Scientist: The target is a tetratricopeptide repeat protein from Pedobacter, or possibly one domain of it: MSKKSKIMEAEKFASARNLETANEFVQAIKAYQSVLKKNPLHTGATSRLLILYRKEKNIQAELSLLKDSIKSHENHIEQEKREWISEHKKIAEDSRPLAKMLGMLGPNELPNYEDEIIQKWQRRLNALEKRIKTKAIKKTTAKQTKARKAPVKNKPLKKVNQSK

The starting design is a 66-residue minibinder: SEALKRRVRDFGRREFGESPAGLRAFLPQIEFWYAYARRFRAGSPRGEAIAAALDANIREVRRRLA

Predicted starting complex, target first:
């Protein structure tokens, strides 16, 4: 990213922060979204948007942003990791026993990573999804219980053919 | 942790020995995973512990080779 682009990004982010501080929340959200459109990896804008969506109780927007941001950051760090390993292929392979002893290999025997912000977002995502599932289960259970308590009325059997 | 520092040291002794040649073979391996841990495992308690254990061993190997 060019020096000019980094300055413009910082100015856009600062402008969004000013709007938020002035309690212009609708405009602040749009401004943070604009920052993320140009740089999906902008952690500051993501963090502020998550807070604003939470304040609005806009669960779907918060959930969508968490999923998109986690995916974008995971893809980025995985690409950086693979490029690093590929640039140091021999030593990475020769030292695999050391990596294994240290617990630095994932289930596929490739070097793993840990990222504090991704872990934070994943914990929040898990909590939100659990709340949504719990809410849905309670609604279904209450509906089933209500239906089982409903009175059952038997209709009298009608004699249709009496003529003779 | 001190247990992890010892495990790295013991691994080096078992796999490479304690001769200068063995230490020179071990050093690039702990240097590589230290750099990796600092870049890709930063910010977690486990990653910090791994980096610290590797750093301590790097310093000791460098001192013995000096």
């Amino acid at each position: 990213m060019s020096k000019k682009s980094k300055i413009m990004e910082a100015e856009k982010f600062a402008s969004a922060r000013n709007l938020e501080t002035a309690n212009e929340f609708v405009q602040a959200i749009k401004a943070y979204q604009s920052v993320l459109k140009k740089n999906p990896l902008h952690t500051g804008a993501t963090s502020r948007l998550l807070i604003l969506y939470r304040k609005e109780k806009n669960i779907q927007a918060e959930l969508s942003l968490l999923k998109d941001s986690i995916k974008s950051h995971e893809n980025h760090i995985e690409q950086e990791k693979r490029e690093w390993i590929s640039e140091h292929k021999k030593i990475a392979e020769d030292s695999r026993p050391l990596a294994k002893m240290l617990g630095m290999l994932g289930p596929n025997e490739l070097p793993n990573y840990e990222d504090e912000i991704i872990q934070k977002w994943q914990r929040r995502l898990n909590a939100l999804e659990k709340r949504i599932k719990t809410k849905a289960i309670k609604k279904t259970t209450a509906k089933q219980t209500k239906a089982r308590k409903a009175p059952v009325k038997n209709k009298p059997l009608k004699k249709v053919n009496q003529s003779k | 942790s001190e247990a992890l520092k010892r495990r790295v040291r013991d691994f080096g002794r078992r796999e490479f020995g304690e001769s200068p040649a063995g230490l020179r073979a071990f050093l690039p391996q702990i240097e590589f995973w230290y750099a990796y841990a600092r870049r890709f495992r930063a910010g977690s308690p486990r990653g910090e512990a791994i980096a610290a254990a590797l750093d301590a061993n790097i310093r000791e190997v460098r001192r013995r080779l000096a």

How does it sit?

Colleague: All structures and outcomes here are computed, with no experiment behind them. The binder's second helix lays F32, A35, R39 and F40 against target W84, while W33 and Y36 reach target M104 and P111. The following loop meets target E114 through R41 and S44, and the outer helices cover target L98, M101 and L102. Throughout, residues numbered 77 and above are the target's, and the baseline is the best design so far.

Scientist: What's the verdict on the first trial, I50V?

Colleague: Neutral, with predicted binding unchanged. Valine is a carbon shorter but still rests on target L102 and M104, which apparently suffices. The baseline keeps I50.

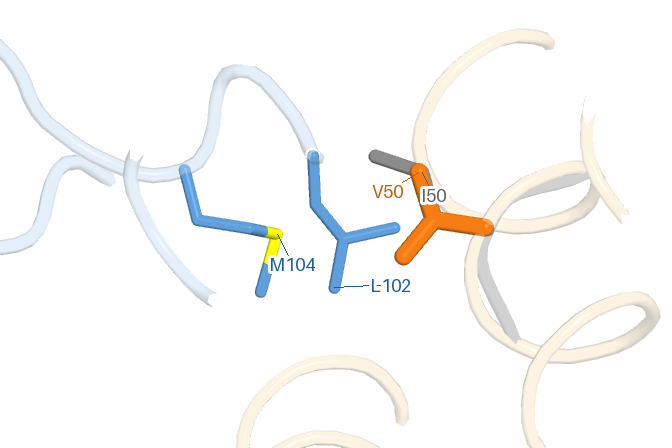
I50V beside target L102 and M104, with the old side chain gray, the new one orange and target residues blue. Here and below, any dashes link polar atoms that lie close in one sampled model; the text follows the consensus of the predictions, so the two can differ.

Scientist: Is the G43Y variant a stronger binder than the baseline?

Colleague: No, it's predicted to be weaker. Tyrosine packs against target E116, which glycine only grazes, but F40 and R41 lose hydrogen bonds to E114 and N112. The loop may need glycine's flexibility.

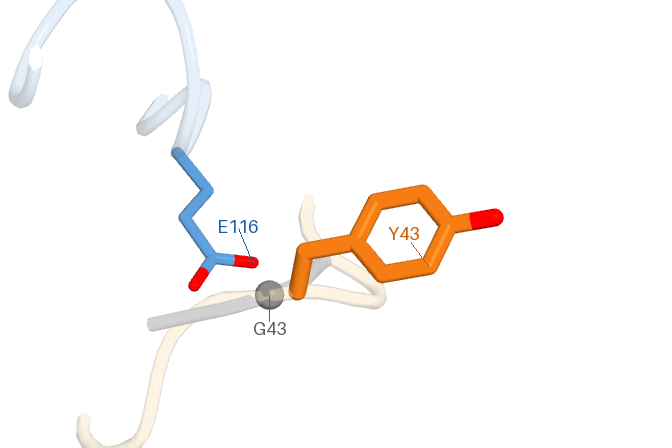
G43Y with target E116.

Scientist: What is the expected affinity change for I30L, F32V and L54K together?

Colleague: A large decrease. Position 30 stays marginal, V32 loses target H88 and A92, and K54 hardly reaches L102, where leucine packs. W33 also loses its bond to the S95 backbone. Poorer hydrophobic coverage is a plausible cause, though no single swap can be blamed.

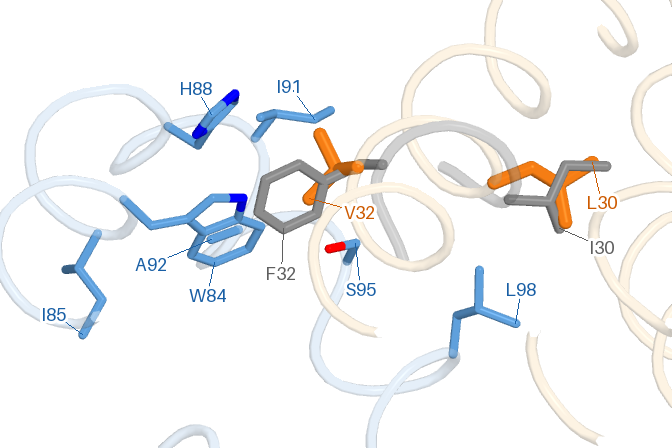
F32V and I30L with target W84, H88, I91, A92 and L98.

Scientist: What's the verdict on F11V?

Colleague: Predicted binding holds level. Valine gives up target P97 but keeps L98 and M101, while binder L4 and V8 pick up packing nearby, perhaps compensating. F11 stays.

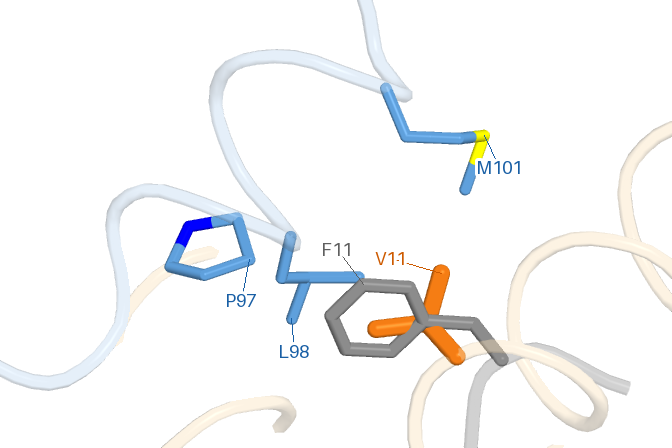
F11V with target P97, L98 and M101.

Scientist: Does R41D bind more strongly than the baseline?

Colleague: No, it's modelled as weaker. Arginine lies along target N112, Y113 and E114, hydrogen-bonding to N112 and pairing with E114's charge. Aspartate loses all that, probably because it is short and brings a negative charge near a glutamate.

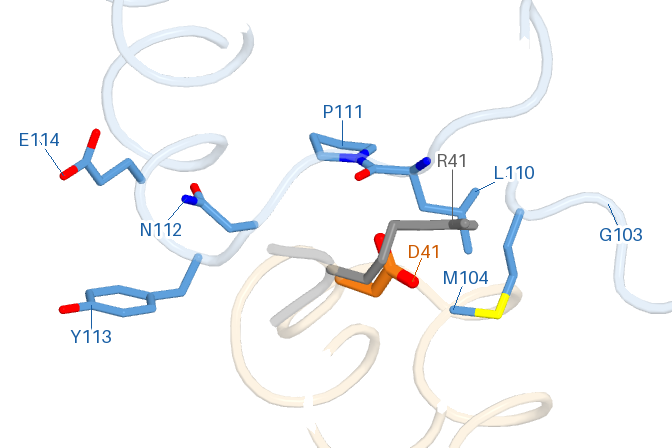
R41D with target M104, N112, Y113 and E114.

Scientist: What affinity change is expected from L4F, R7M and Y36F?

Colleague: A decrease. F4 remains peripheral, M7 can't make arginine's hydrogen bond to the target M101 backbone, and F36 lacks tyrosine's hydroxyl and loses the bond to N112. F40's backbone bond to E114 goes too. The trial can't separate these effects.

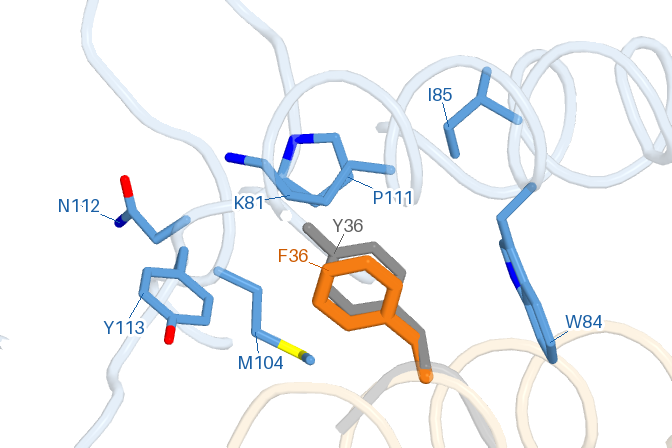
Y36F with target K81, I85, M104, P111 and N112.

Scientist: And the verdict on S44M?

Colleague: Unfavourable, with weaker predicted binding. Methionine trades serine's hydrogen bond to target E114 for packing on M104, and the F40 and R41 hydrogen bonds disappear as well. The small polar residue seems to steady this loop.

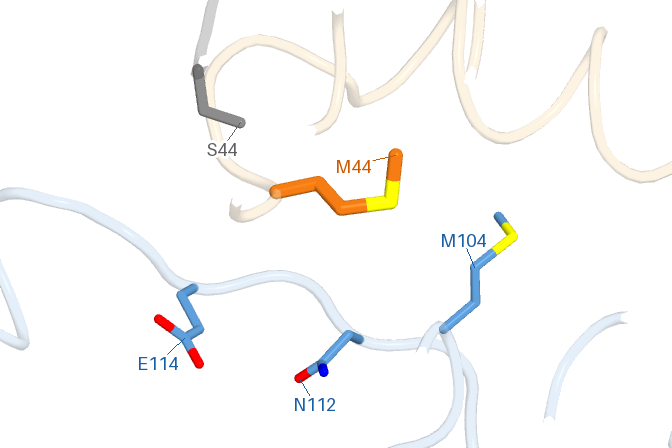
S44M with target M104, N112 and E114, the old binder overlaid on the new pose.

Scientist: Is I30V stronger than the baseline?

Colleague: No, equivalent in the prediction. Either side chain only brushes target L98, so there is probably little to lose. I30 stays.

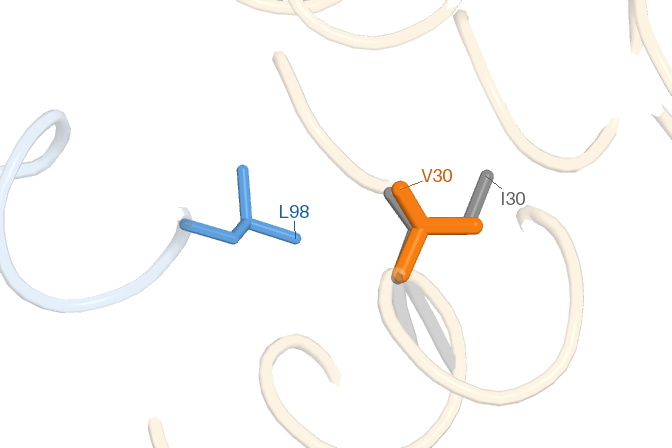
I30V with target L98.

Scientist: What is the expected affinity change for F11A, A35S and R46Q?

Colleague: It drops. A11 loses target P97 and L98 and scarcely touches M101, S35 leaves W84, and position 46 stays at the fringe. Lost nonpolar packing may explain it, but the swaps aren't tested separately.

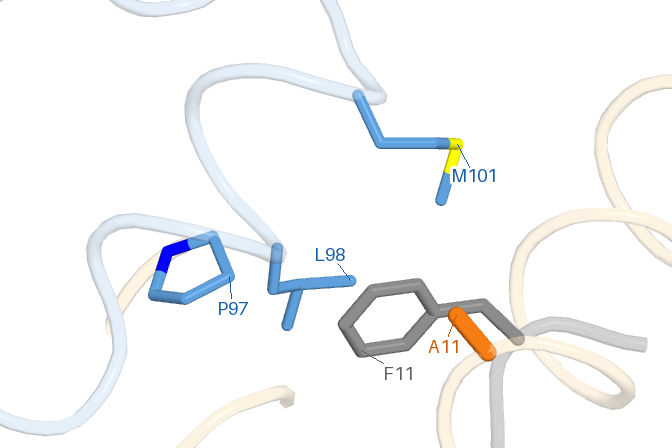
F11A with target P97, L98 and M101.

Scientist: What's the verdict on R41Y?

Colleague: Favourable: predicted binding improves. Tyrosine keeps the packing along target N112, Y113 and E114 and the hydrogen bond to N112, and adds M104. The salt bridge goes, so alongside R41D this suggests that reach and surface coverage matter more than positive charge. Y41 joins the baseline.

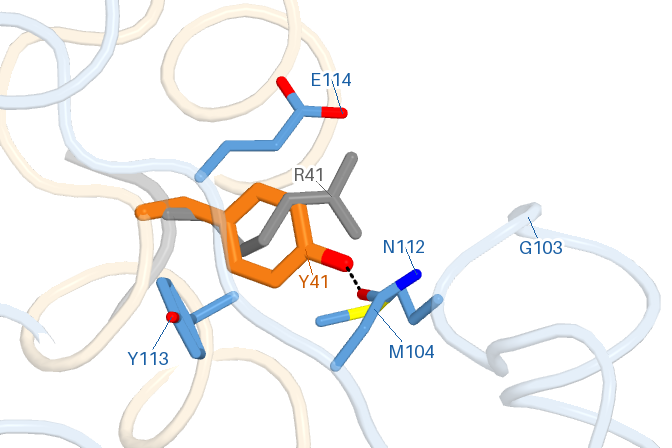
R41Y with target M104, N112, Y113 and E114.

Scientist: Is F32M a stronger binder than this new baseline?

Colleague: No, it's computed to be equivalent. Methionine lets go of target H88 but still covers W84, I91 and A92, so a long nonpolar chain can apparently replace the ring. F32 is retained.

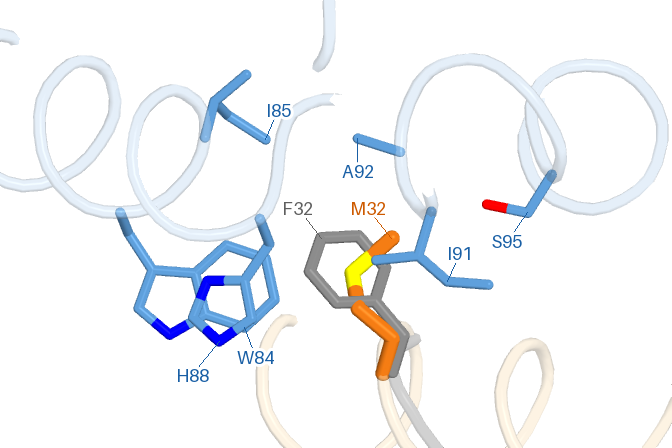
F32M with target W84, H88, I91 and A92.

Scientist: How is affinity expected to change with L4M, F32Y and F40Q?

Colleague: It falls sharply. M4 gains packing on target L102, and Y32 adds a hydrogen bond to W84. Q40 keeps its backbone bond to E114 but loses phenylalanine's packing on E80, K81 and W84. That loss is a likely suspect, although the other swaps may contribute.

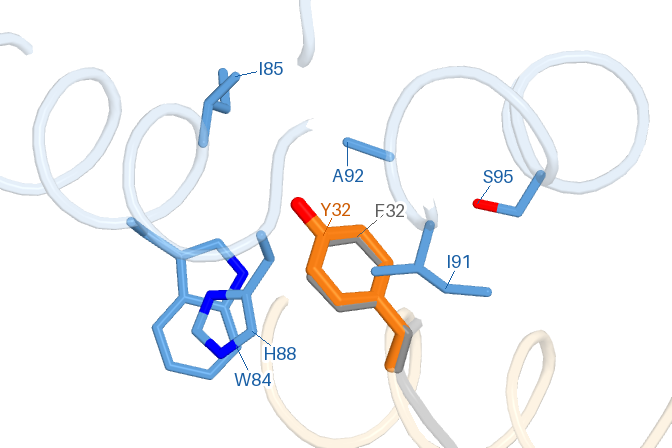
F32Y with target W84, H88, I91 and A92.

Scientist: What's the verdict on A37D?

Colleague: Strongly unfavourable, with much weaker predicted binding. Alanine just brushes target M104, whereas aspartate presses against it. W33 and Y36 both lose P111, and Y36 loses its bond to N112. A larger, charged group on this nonpolar patch probably displaces its neighbours.

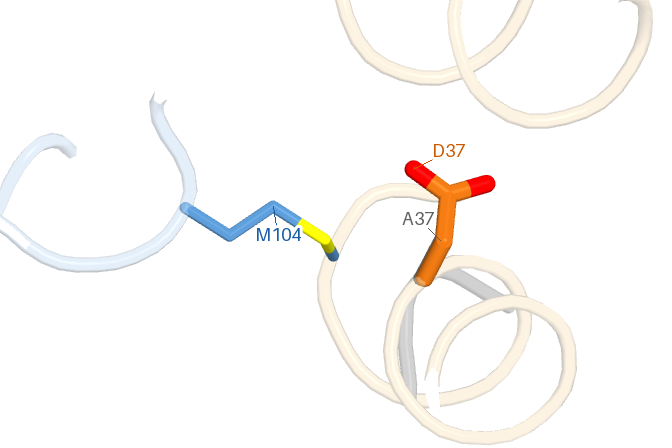
A37D with target M104.

Scientist: Does V8T bind better than the baseline?

Colleague: No, about the same in the model. Threonine resembles valine in shape, and both sit at the edge of target M101 and L102. Binder R46 loses a bond to the L102 backbone at no evident cost. V8 stays.

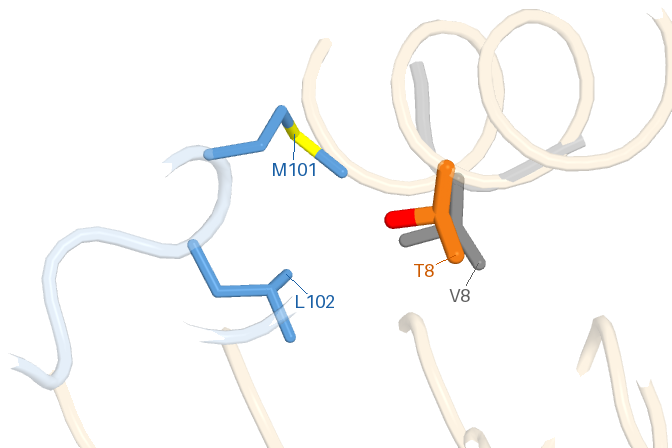
V8T with target M101 and L102.

Scientist: What is the expected affinity change for Y36F alone?

Colleague: None to speak of. The ring loses target M104 and the bond to N112, but keeps K81, I85 and P111 and gains W84. The hydroxyl looks dispensable here. That points toward L4F or R7M in the earlier trial, though that baseline lacked Y41. Y36 stays.

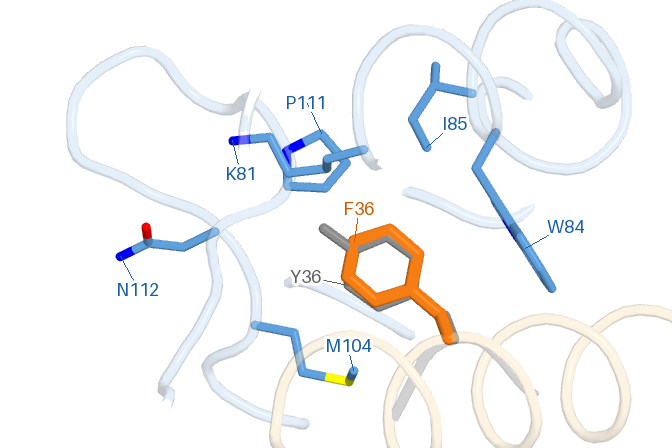
Y36F with target K81, W84, I85, M104, P111 and N112.

Scientist: What's the verdict on Y36H, R39K and A42R?

Colleague: Favourable, with stronger predicted binding. H36 gives up target I85, M104 and P111, but keeps K81 and the N112 backbone bond and adds a hydrogen bond to W84. K39 rests on W84 as arginine does. Where alanine hardly makes contact, R42 packs on I77 and D115, forms a salt bridge with E80, and bonds backbone to backbone with E114 and E116. Y41 loses its N112 bond. R42 may well drive the gain, but it isn't tested alone. All three swaps carry forward.

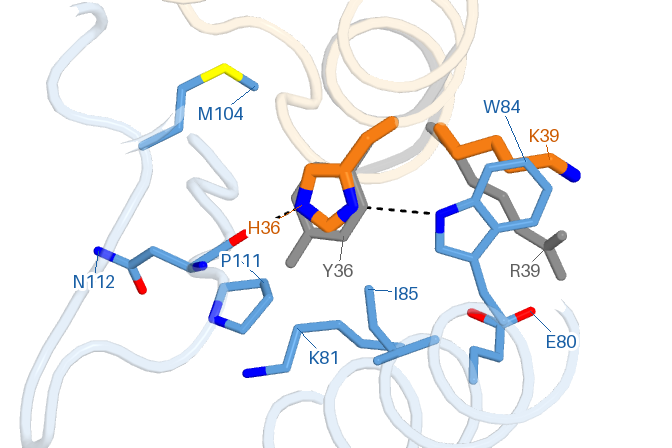
Y36H and R39K with target E80, K81, W84 and N112.

Scientist: Which design is best overall?

Colleague: That one, which combines Y36H, R39K, R41Y and A42R. It has a confidently modelled interface and is predicted to bind far better than the start: SEALKRRVRDFGRREFGESPAGLRAFLPQIEFWYAHARKFYRGSPRGEAIAAALDANIREVRRRLA

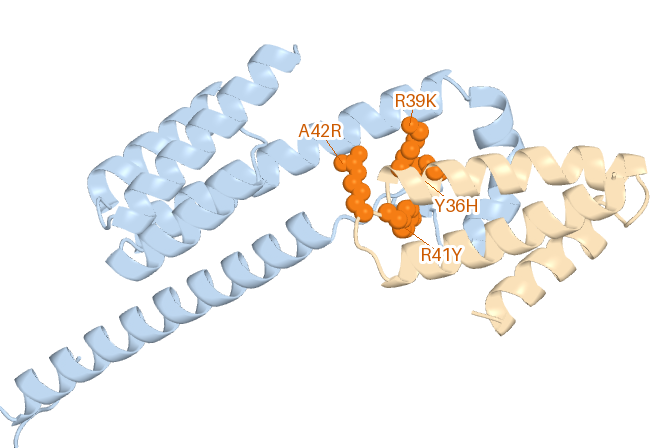
The final complex, with the target pale blue, the binder pale orange and the changed side chains as orange spheres.

Scientist: So what does this target want from a binder?

Colleague: The predictions favor large hydrophobic side chains around target W84: phenylalanine or methionine at binder position 32 and, less certainly, phenylalanine at 40. W33 spans target S95 to P111 in the final design, though no trial varies it. Nonpolar residues at 11, 50 and 54 cover the patch from L98 to M104, with valine tolerated at 11 or 50. Position 36 accepts different rings.

Along the target's N112 to E116 stretch, the predictions favor tyrosine at 41, glycine at 43 and serine at 44. Arginine at 42, reaching E80, is favored in company with H36 and K39. They argue against aspartate at 37 or 41, bulk at 43 or 44, and combinations that strip hydrophobic packing. A new contact seems worth little if its neighbours lose their hold.